Target: small ribosomal subunit protein uS15, from Bacteria: MLTQKAKEKVIEQHKIHETDSGSSEVQVALLSEEILRLISHLKKHPKDFSSKRGLLRQVAKRRTLLAYLKHESPKRYVALAKKLGIKAA
Starting design, a nanobody numbered sequentially along its chain: QVQLQESGGGLVQPGGSLTLSCAASGYIDPAGVDGWFRQAPGKENEGVAAIYDDGGSTTYADSVKGRFTISRDNAKDTVYLRMNSLKPEDTAIYYCASIQGRRKTGPVYMYWGQGTQVTVSS

A model of the two together, with the target as the first chain:
Amino acid sequence: MLTQKAKEKVIEQHKIHETDSGSSEVQVALLSEEILRLISHLKKHPKDFSSKRGLLRQVAKRRTLLAYLKHESPKRYVALAKKLGIKAA
Amino acid sequence: QVQLQESGGGLVQPGGSLTLSCAASGYIDPAGVDGWFRQAPGKENEGVAAIYDDGGSTTYADSVKGRFTISRDNAKDTVYLRMNSLKPEDTAIYYCASIQGRRKTGPVYMYWGQGTQVTVSS
Repeated sequence: MLTQKAKEKVIEQHKIHETDSGSSEVQVALLSEEILRLISHLKKHPKDFSSKRGLLRQVAKRRTLLAYLKHESPKRYVALAKKLGIKAA
Repeated sequence: QVQLQESGGGLVQPGGSLTLSCAASGYIDPAGVDGWFRQAPGKENEGVAAIYDDGGSTTYADSVKGRFTISRDNAKDTVYLRMNSLKPEDTAIYYCASIQGRRKTGPVYMYWGQGTQVTVSS
């Protein structure tokens, strides 16, 4: 789980403009950071089954948002995919 | 560059079985999680099963627990989903995914296959 300070840092790094705190890019970036933290957490706590279920939910949610962004703005999708290392096809 | 290719889908009767395969090619940094996801017509994406790099522990969606088994053969870079006791509700396009950290401090990389159709119909 990201702290409030970590969330603010991710928002600042991915905003489209000064007031952007909820765009698809920001939400995908927050989910990406949470997925990384869950993976690292689970290496140390492999019996945390609640976190394992949460990881699956976060991955599915991120896929839905990426599909939405790709449909709405292919250019923004490609740029975000390159930044996050997602295949841009 | 990692590529994932699913195979093993098809049409099966209720109560039947299928095994899906997900073969990986290209550079693969050992990942934390490999998994299967599915999407039925008109429904959201659902995580079905995942296998972890902590000795191979697994998780399953409640809807498939006891019926599906995920496994991984690291020598073949292949992840499997054995599906038993299939129900019409299992009809969907199944996608494999691999979640990898290319570097410990780098961004998350998530690779997806193109999907394989599973249809359970009498």

Every structure and every effect on binding described here is computed by modelling, not measured, and whether any of these nanobodies really binds is unknown.

### G106P

Basically, G106P pushes predicted binding nowhere relative to the incumbent, here the starting design, which stands. Position 106 lies in CDR3, where glycine only brushes the target's L36, and proline does the same. Elsewhere, the binder's T59 now also rests against target R53. The site probably sits too far out for the change to matter.

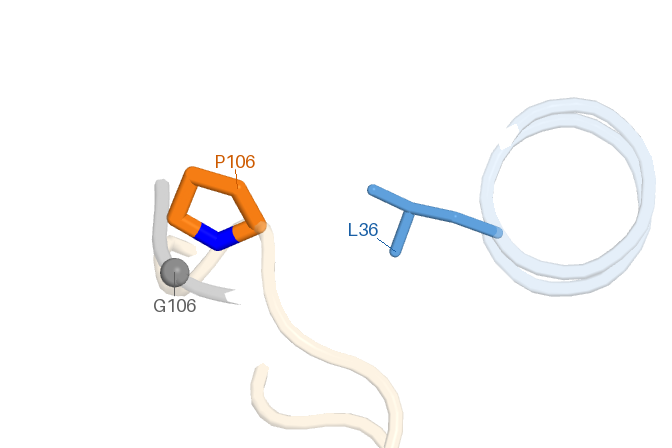
Close-up of G106P near target L36, with the old side chain gray, the new one orange and the target residue blue. Dashes in these pictures mark polar contacts in a single prediction; the text follows the consensus of the predictions, so the two can differ.

### A50V, D54T, I99D, V108I

With these four substitutions set against the incumbent, predicted binding is far worse, and none is kept. In the incumbent, A50 (CDR2) lies against target L56, D54 (CDR2) forms a salt bridge with K52 and touches P46, and the CDR3 residues I99 and V108 cover V59 and L36. The mutant cannot be placed reliably, so its contacts are unknown. I99D may contribute, since it sets a charge where a greasy side chain met valine, but the four are not separated.

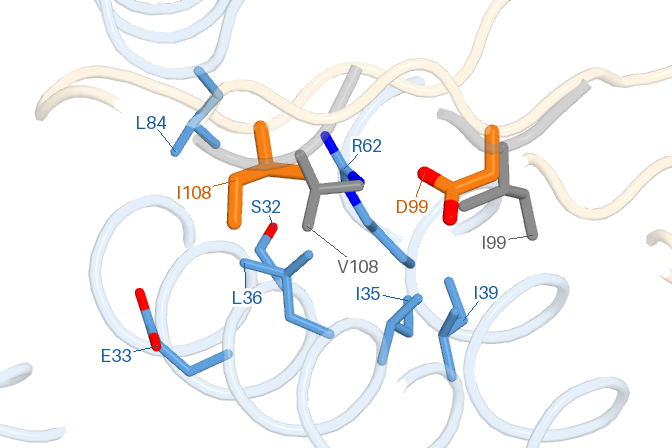
Close-up of V108I and I99D, the mutant laid onto the earlier design's pose, with target residues including I35, L36 and R62.

### T59S

T59S: no real change in predicted binding, so the incumbent remains. In CDR2, threonine 59 lies along the target's K52, and serine keeps that contact. V108 also comes to touch target S32. Serine is merely threonine without its methyl group, which probably explains the small effect.

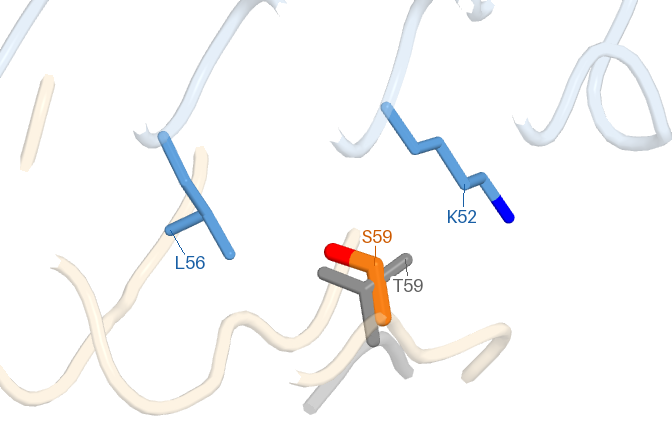
Close-up of T59S with target residues K52 and L56.

### Y52I, S57Q, I99L, Y109G

The binder with Y52I, S57Q, I99L and Y109G is a weaker predicted hit than the incumbent, which is retained. In CDR2, Y52 lies over target K52 and L55 and its side chain hydrogen-bonds to the backbone of K52, while S57 hydrogen-bonds to K52. In CDR3, I99 meets V59 and Y109 meets G85. The mutant's own contacts cannot be read with confidence. Y109G may hurt, as glycine has no side chain to replace tyrosine's, but the blame cannot be divided.

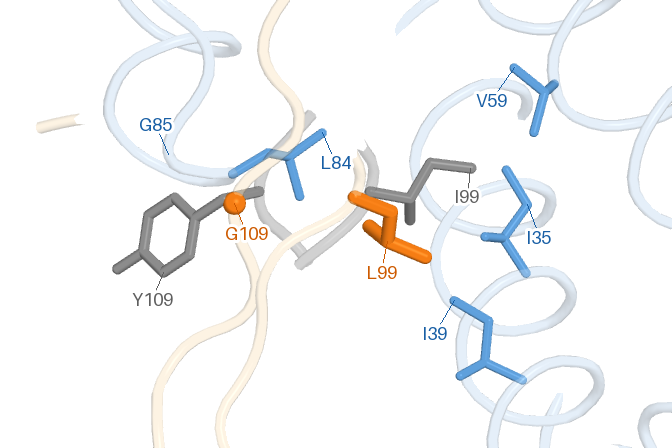
Close-up of I99L and Y109G, the mutant laid onto the earlier design's pose, with target residues including V59, L84 and G85.

### D54N

Basically, D54N pushes predicted binding downward, and the incumbent keeps aspartate. This CDR2 residue makes a salt bridge with target K52 and rests against P46. Asparagine is similar in size but neutral, so losing the charge pairing is a plausible cause. The mutant's placement is too uncertain to confirm it.

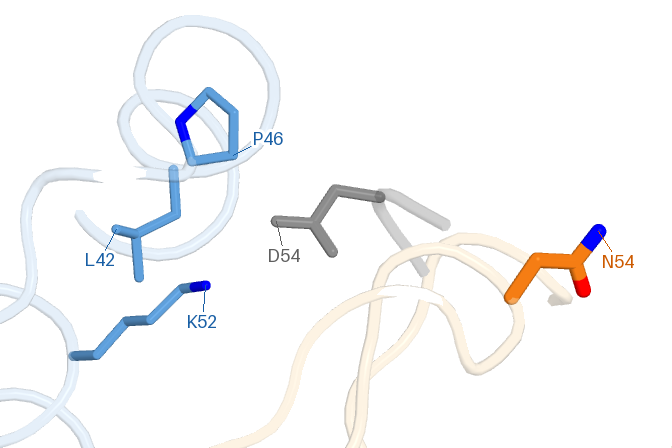
Close-up of D54N, the mutant laid onto the earlier design's pose, with target residues L42, P46 and K52.

### V108L

With V108L set against the incumbent, predicted binding is better, and the mutant becomes the new incumbent. Valine 108, in CDR3, touches only target L36. Leucine reaches S32, I35, L36 and R62, and T59 also gains contact with R53. The longer side chain probably fills more of this largely hydrophobic patch.

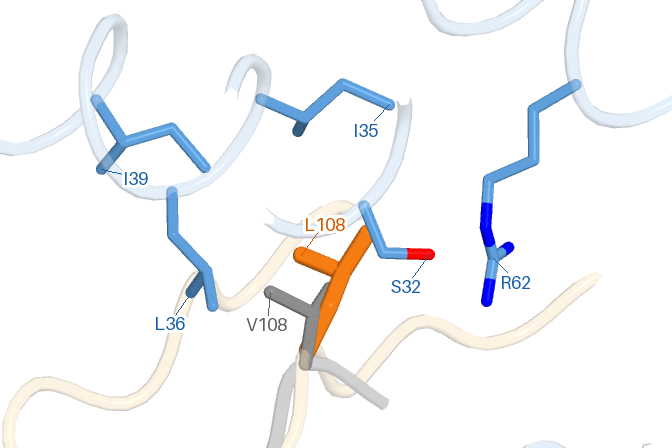
Close-up of V108L with target residues S32, I35, L36, I39 and R62.

### Q100G, P107R

Q100G with P107R: a better predicted binder, and both substitutions are carried forward. In CDR3, Q100 has no lasting contact, and G100 only skims target I39. P107 grazes L36 and L84, whereas R107 grazes L36 and G85. The neighbouring M110 gains contact with R62, while T59 loses R53. These shifts are too small to explain the gain, which belongs to the pair.

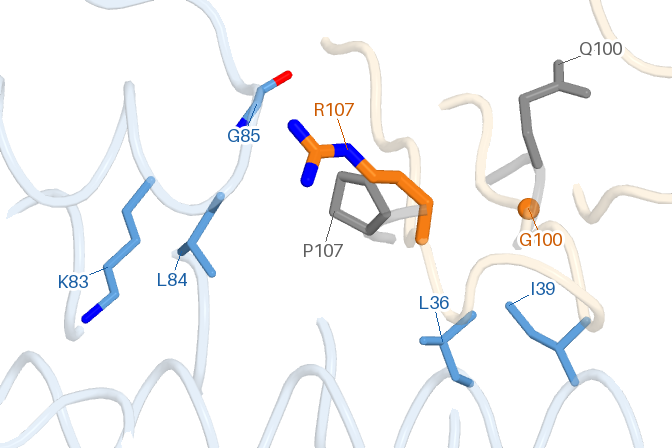
Close-up of P107R and Q100G with target residues including L36, I39, L84 and G85.

### Y52F, S57A, G101D, R102Y

The binder with Y52F, S57A, G101D and R102Y is a comparable predicted hit to the incumbent, which stays. F52 loses the hydrogen bond to the backbone of target K52 but still covers K52 and adds L55. A57 loses the hydrogen bond to K52. In CDR3, D101 gains a salt bridge with K43, and Y102 finds no stable partner where R102 had grazed L36. The R107 side chain now hydrogen-bonds to the backbone of K83 and L84, and T59 meets L56. Gains and losses seem to offset each other.

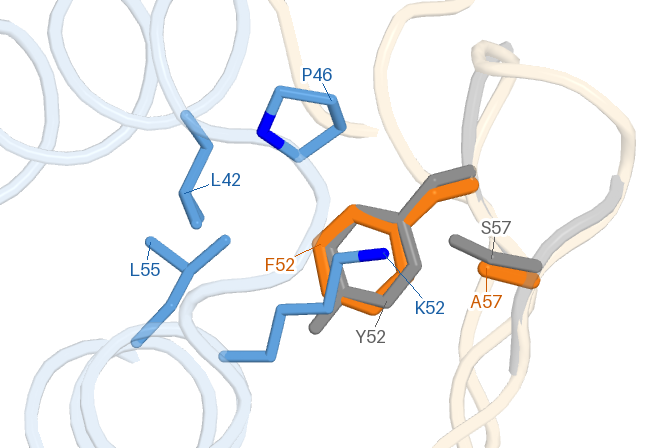
Close-up of Y52F and S57A with target residues L42, P46, K52 and L55.

### D54S

Basically, D54S pushes predicted binding nowhere, and the incumbent keeps D54. Serine gives up the salt bridge with target K52 and the contact with P46, without a stable replacement. N45, in the framework, also loses its hydrogen bond to T64. Meanwhile Y52 reaches L55 and T59 reaches L56, which may compensate. In this background, then, the charge at 54 does not look indispensable.

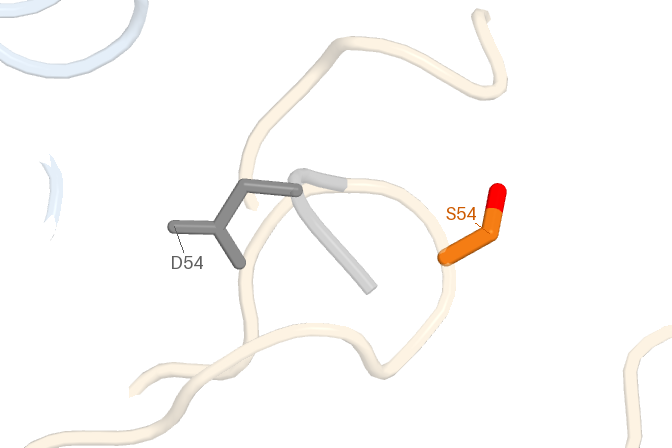
Close-up of D54S, the old binder laid onto the new pose, with no target residue close enough to be drawn.

### A31W, I99L, G101L, L108T

With A31W, I99L, G101L and L108T set against the incumbent, predicted binding is equivalent, and none is adopted. The nanobody settles in a different pose, so contacts cannot be compared one for one. W31, in CDR1, covers target R63, where A31 had only neared K43. L99 meets L55 and L56 instead of V59, L101 has no stable contact, and T108 touches L56 instead of the patch L108 covered. The new arrangement appears to replace what the old one loses.

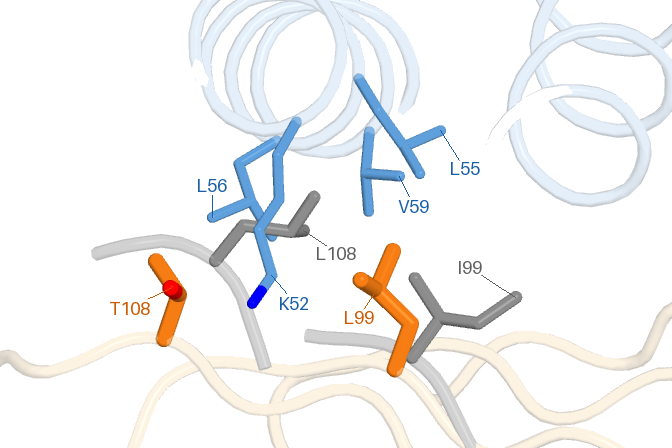
Close-up of L108T and I99L, the old binder laid onto the new pose, with target residues K52, L55, L56 and V59.

### S57V, R103K

S57V with R103K: a far worse predicted binder, so the incumbent holds. V57 swaps the hydrogen bond to target K52 for a glancing approach to P46. R103, in CDR3, only grazes S40, and K103 has no stable contact. The pose shifts, costing A50 its contact with L56 and Y52 its contacts with K52. Valine's inability to hydrogen-bond through its side chain may contribute, though the pair is not separated.

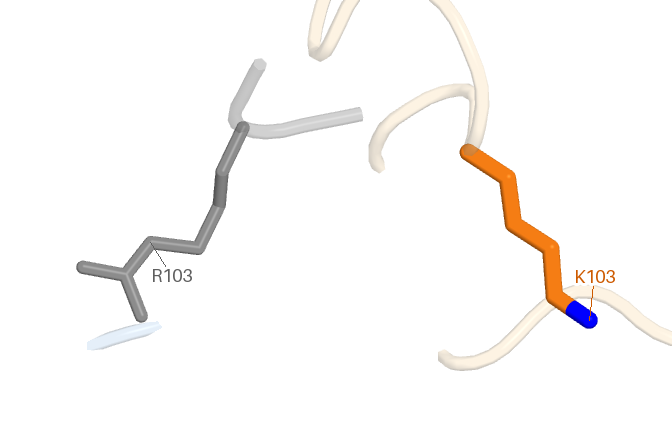
Close-up of R103K, the old binder laid onto the new pose, with no target residue close enough to be drawn.

### Y52H, D54Y, G101S, L108F

The binder with Y52H, D54Y, G101S and L108F is a far weaker predicted hit than the incumbent, which remains. H52 hydrogen-bonds to the backbone of target L42 and touches L42, P46 and K52. Y54 loses aspartate's contacts, S101 hydrogen-bonds to K43, and F108 keeps leucine's partners and adds I39. S57 and I99 also gain contacts, while N45 loses T64 and M110 loses R62. The contacts do not account for so large a drop. Phenylalanine may be too bulky at 108, but that is untested alone.

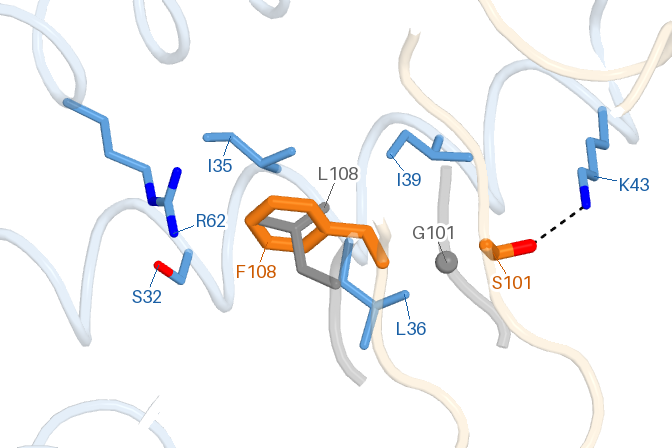
Close-up of L108F and G101S with target residues including I35, L36, K43 and R62.

### Y52Q, G101A, G106A, M110F

Basically, Y52Q, G101A, G106A and M110F together push predicted binding far downward, and all are dropped. Y52 covers target K52 and hydrogen-bonds to its backbone, M110 (CDR3) lies against V59 and R62, and the two glycines make only fleeting contacts. The mutant has no dependable placement. Replacing the aromatic ring at 52 with a polar chain may contribute, but the substitutions are not separated.

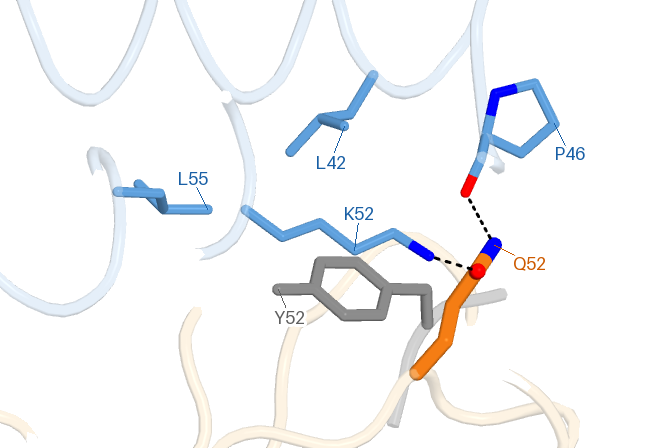
Close-up of Y52Q with target residues L42, P46, K52 and L55.

### T59W, R107Y

With T59W and R107Y set against the incumbent, predicted binding is equivalent, and neither is kept. W59 spreads over target K52, R53 and L56, where threonine met K52 alone. Y107 still grazes L36 but no longer G85, and N45 loses both R63 and T64. The larger ring's extra coverage may be cancelled by the framework losses.

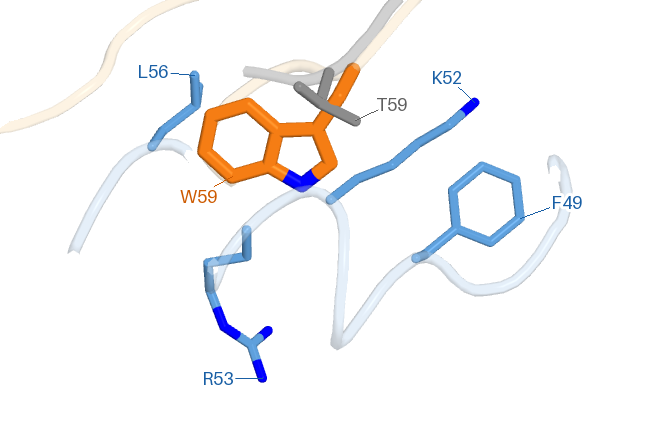
Close-up of T59W with target residues F49, K52, R53 and L56.

### Y52F, I99Y, G101S, M110I

Y52F, I99Y, G101S and M110I: a better predicted binder, and all four enter the new incumbent. F52 gives up the hydrogen bond to the backbone of target K52 but covers K52 and L55. Y99 touches L55 as well as V59, S101 merely grazes L36 and I39, and I110 keeps R62 but not V59. The R107 side chain gains hydrogen bonds to the backbone of K83 and L84, while N45 loses T64 and A50 loses L56. Broader aromatic coverage may help, but the gain belongs to the group.

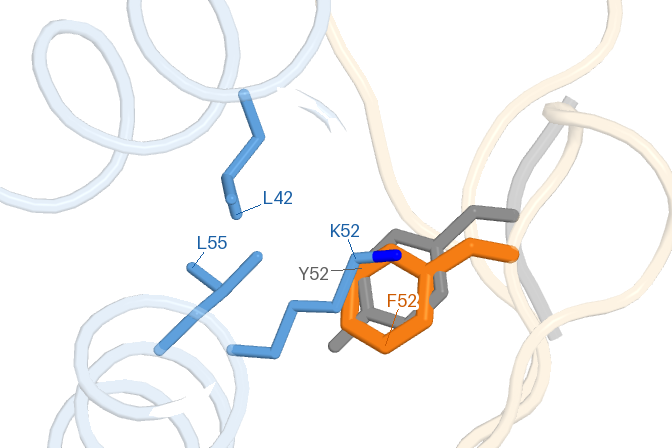
Close-up of Y52F with target residues L42, K52 and L55.

### L108I

The binder with L108I is a far weaker predicted hit than the incumbent, which keeps leucine. Isoleucine still meets target S32, I35 and L36, but trades R62 for I39, and I110 gains V59. Such modest changes do not explain so large a fall. Isoleucine's different branching may fit this patch less well.

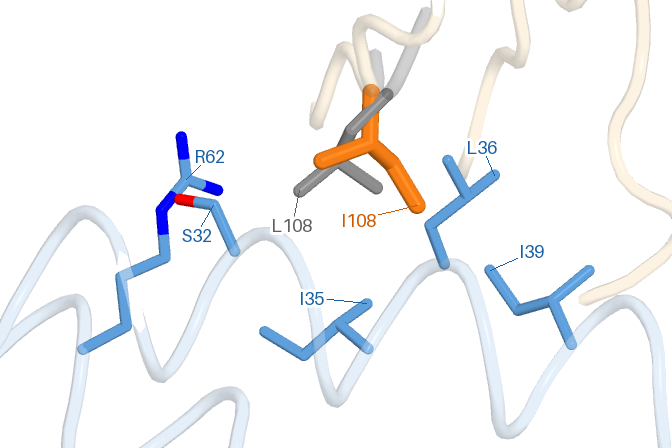
Close-up of L108I with target residues S32, I35, L36, I39 and R62.

### G106S

Basically, G106S pushes predicted binding nowhere, and the incumbent keeps glycine. Like glycine, serine only skims target L36, so this small polar side chain probably has little to act on.

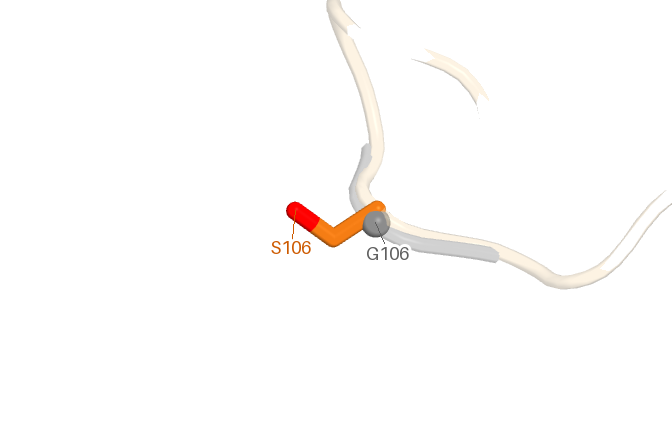
Close-up of G106S, with no target residue close enough to be drawn.

### What this target wants from a binder

The overall best is the incumbent carrying Y52F, I99Y, Q100G, G101S, P107R, V108L and M110I, predicted to bind far better than the starting design: QVQLQESGGGLVQPGGSLTLSCAASGYIDPAGVDGWFRQAPGKENEGVAAIFDDGGSTTYADSVKGRFTISRDNAKDTVYLRMNSLKPEDTAIYYCASYGSRRKTGRLYIYWGQGTQVTVSS

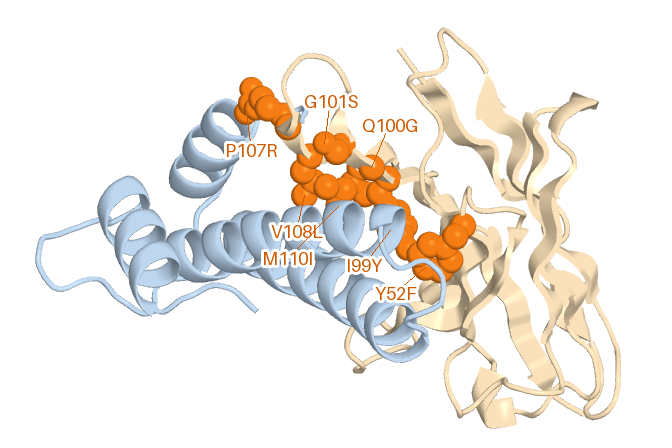
The whole final complex, target pale blue and binder pale orange, with the side chains that differ from the start as orange spheres.

The predictions favor a binder that covers the hydrophobic helical surface around I35, L36, L55 and V59 while also engaging the basic residues beside it. Position 108 gives the clearest lesson: leucine beats valine and far outdoes isoleucine in single substitutions. Phenylalanine appears only in a losing group, and threonine only in a different pose.

At 52, the predictions favor a flat aromatic, phenylalanine or tyrosine; isoleucine, glutamine and histidine all occur in losing groups. At 99, tyrosine belongs to a winning group and aspartate to a losing one, which suggests avoiding a negative charge against V59. Arginine at 107 and isoleucine at 110 also arrived in winning groups, so their separate worth is unproven.

Near target K52, aspartate at 54 is the cautious choice: asparagine weakens predicted binding in the starting design, though serine is tolerated later. Serine at 57 can hydrogen-bond to K52; alanine is tolerated in one group, while valine and glutamine fall in losing ones. Position 59 accepts serine alone and tryptophan in a pair, and 106 accepts proline or serine, so neither looks like a promising place to seek gains.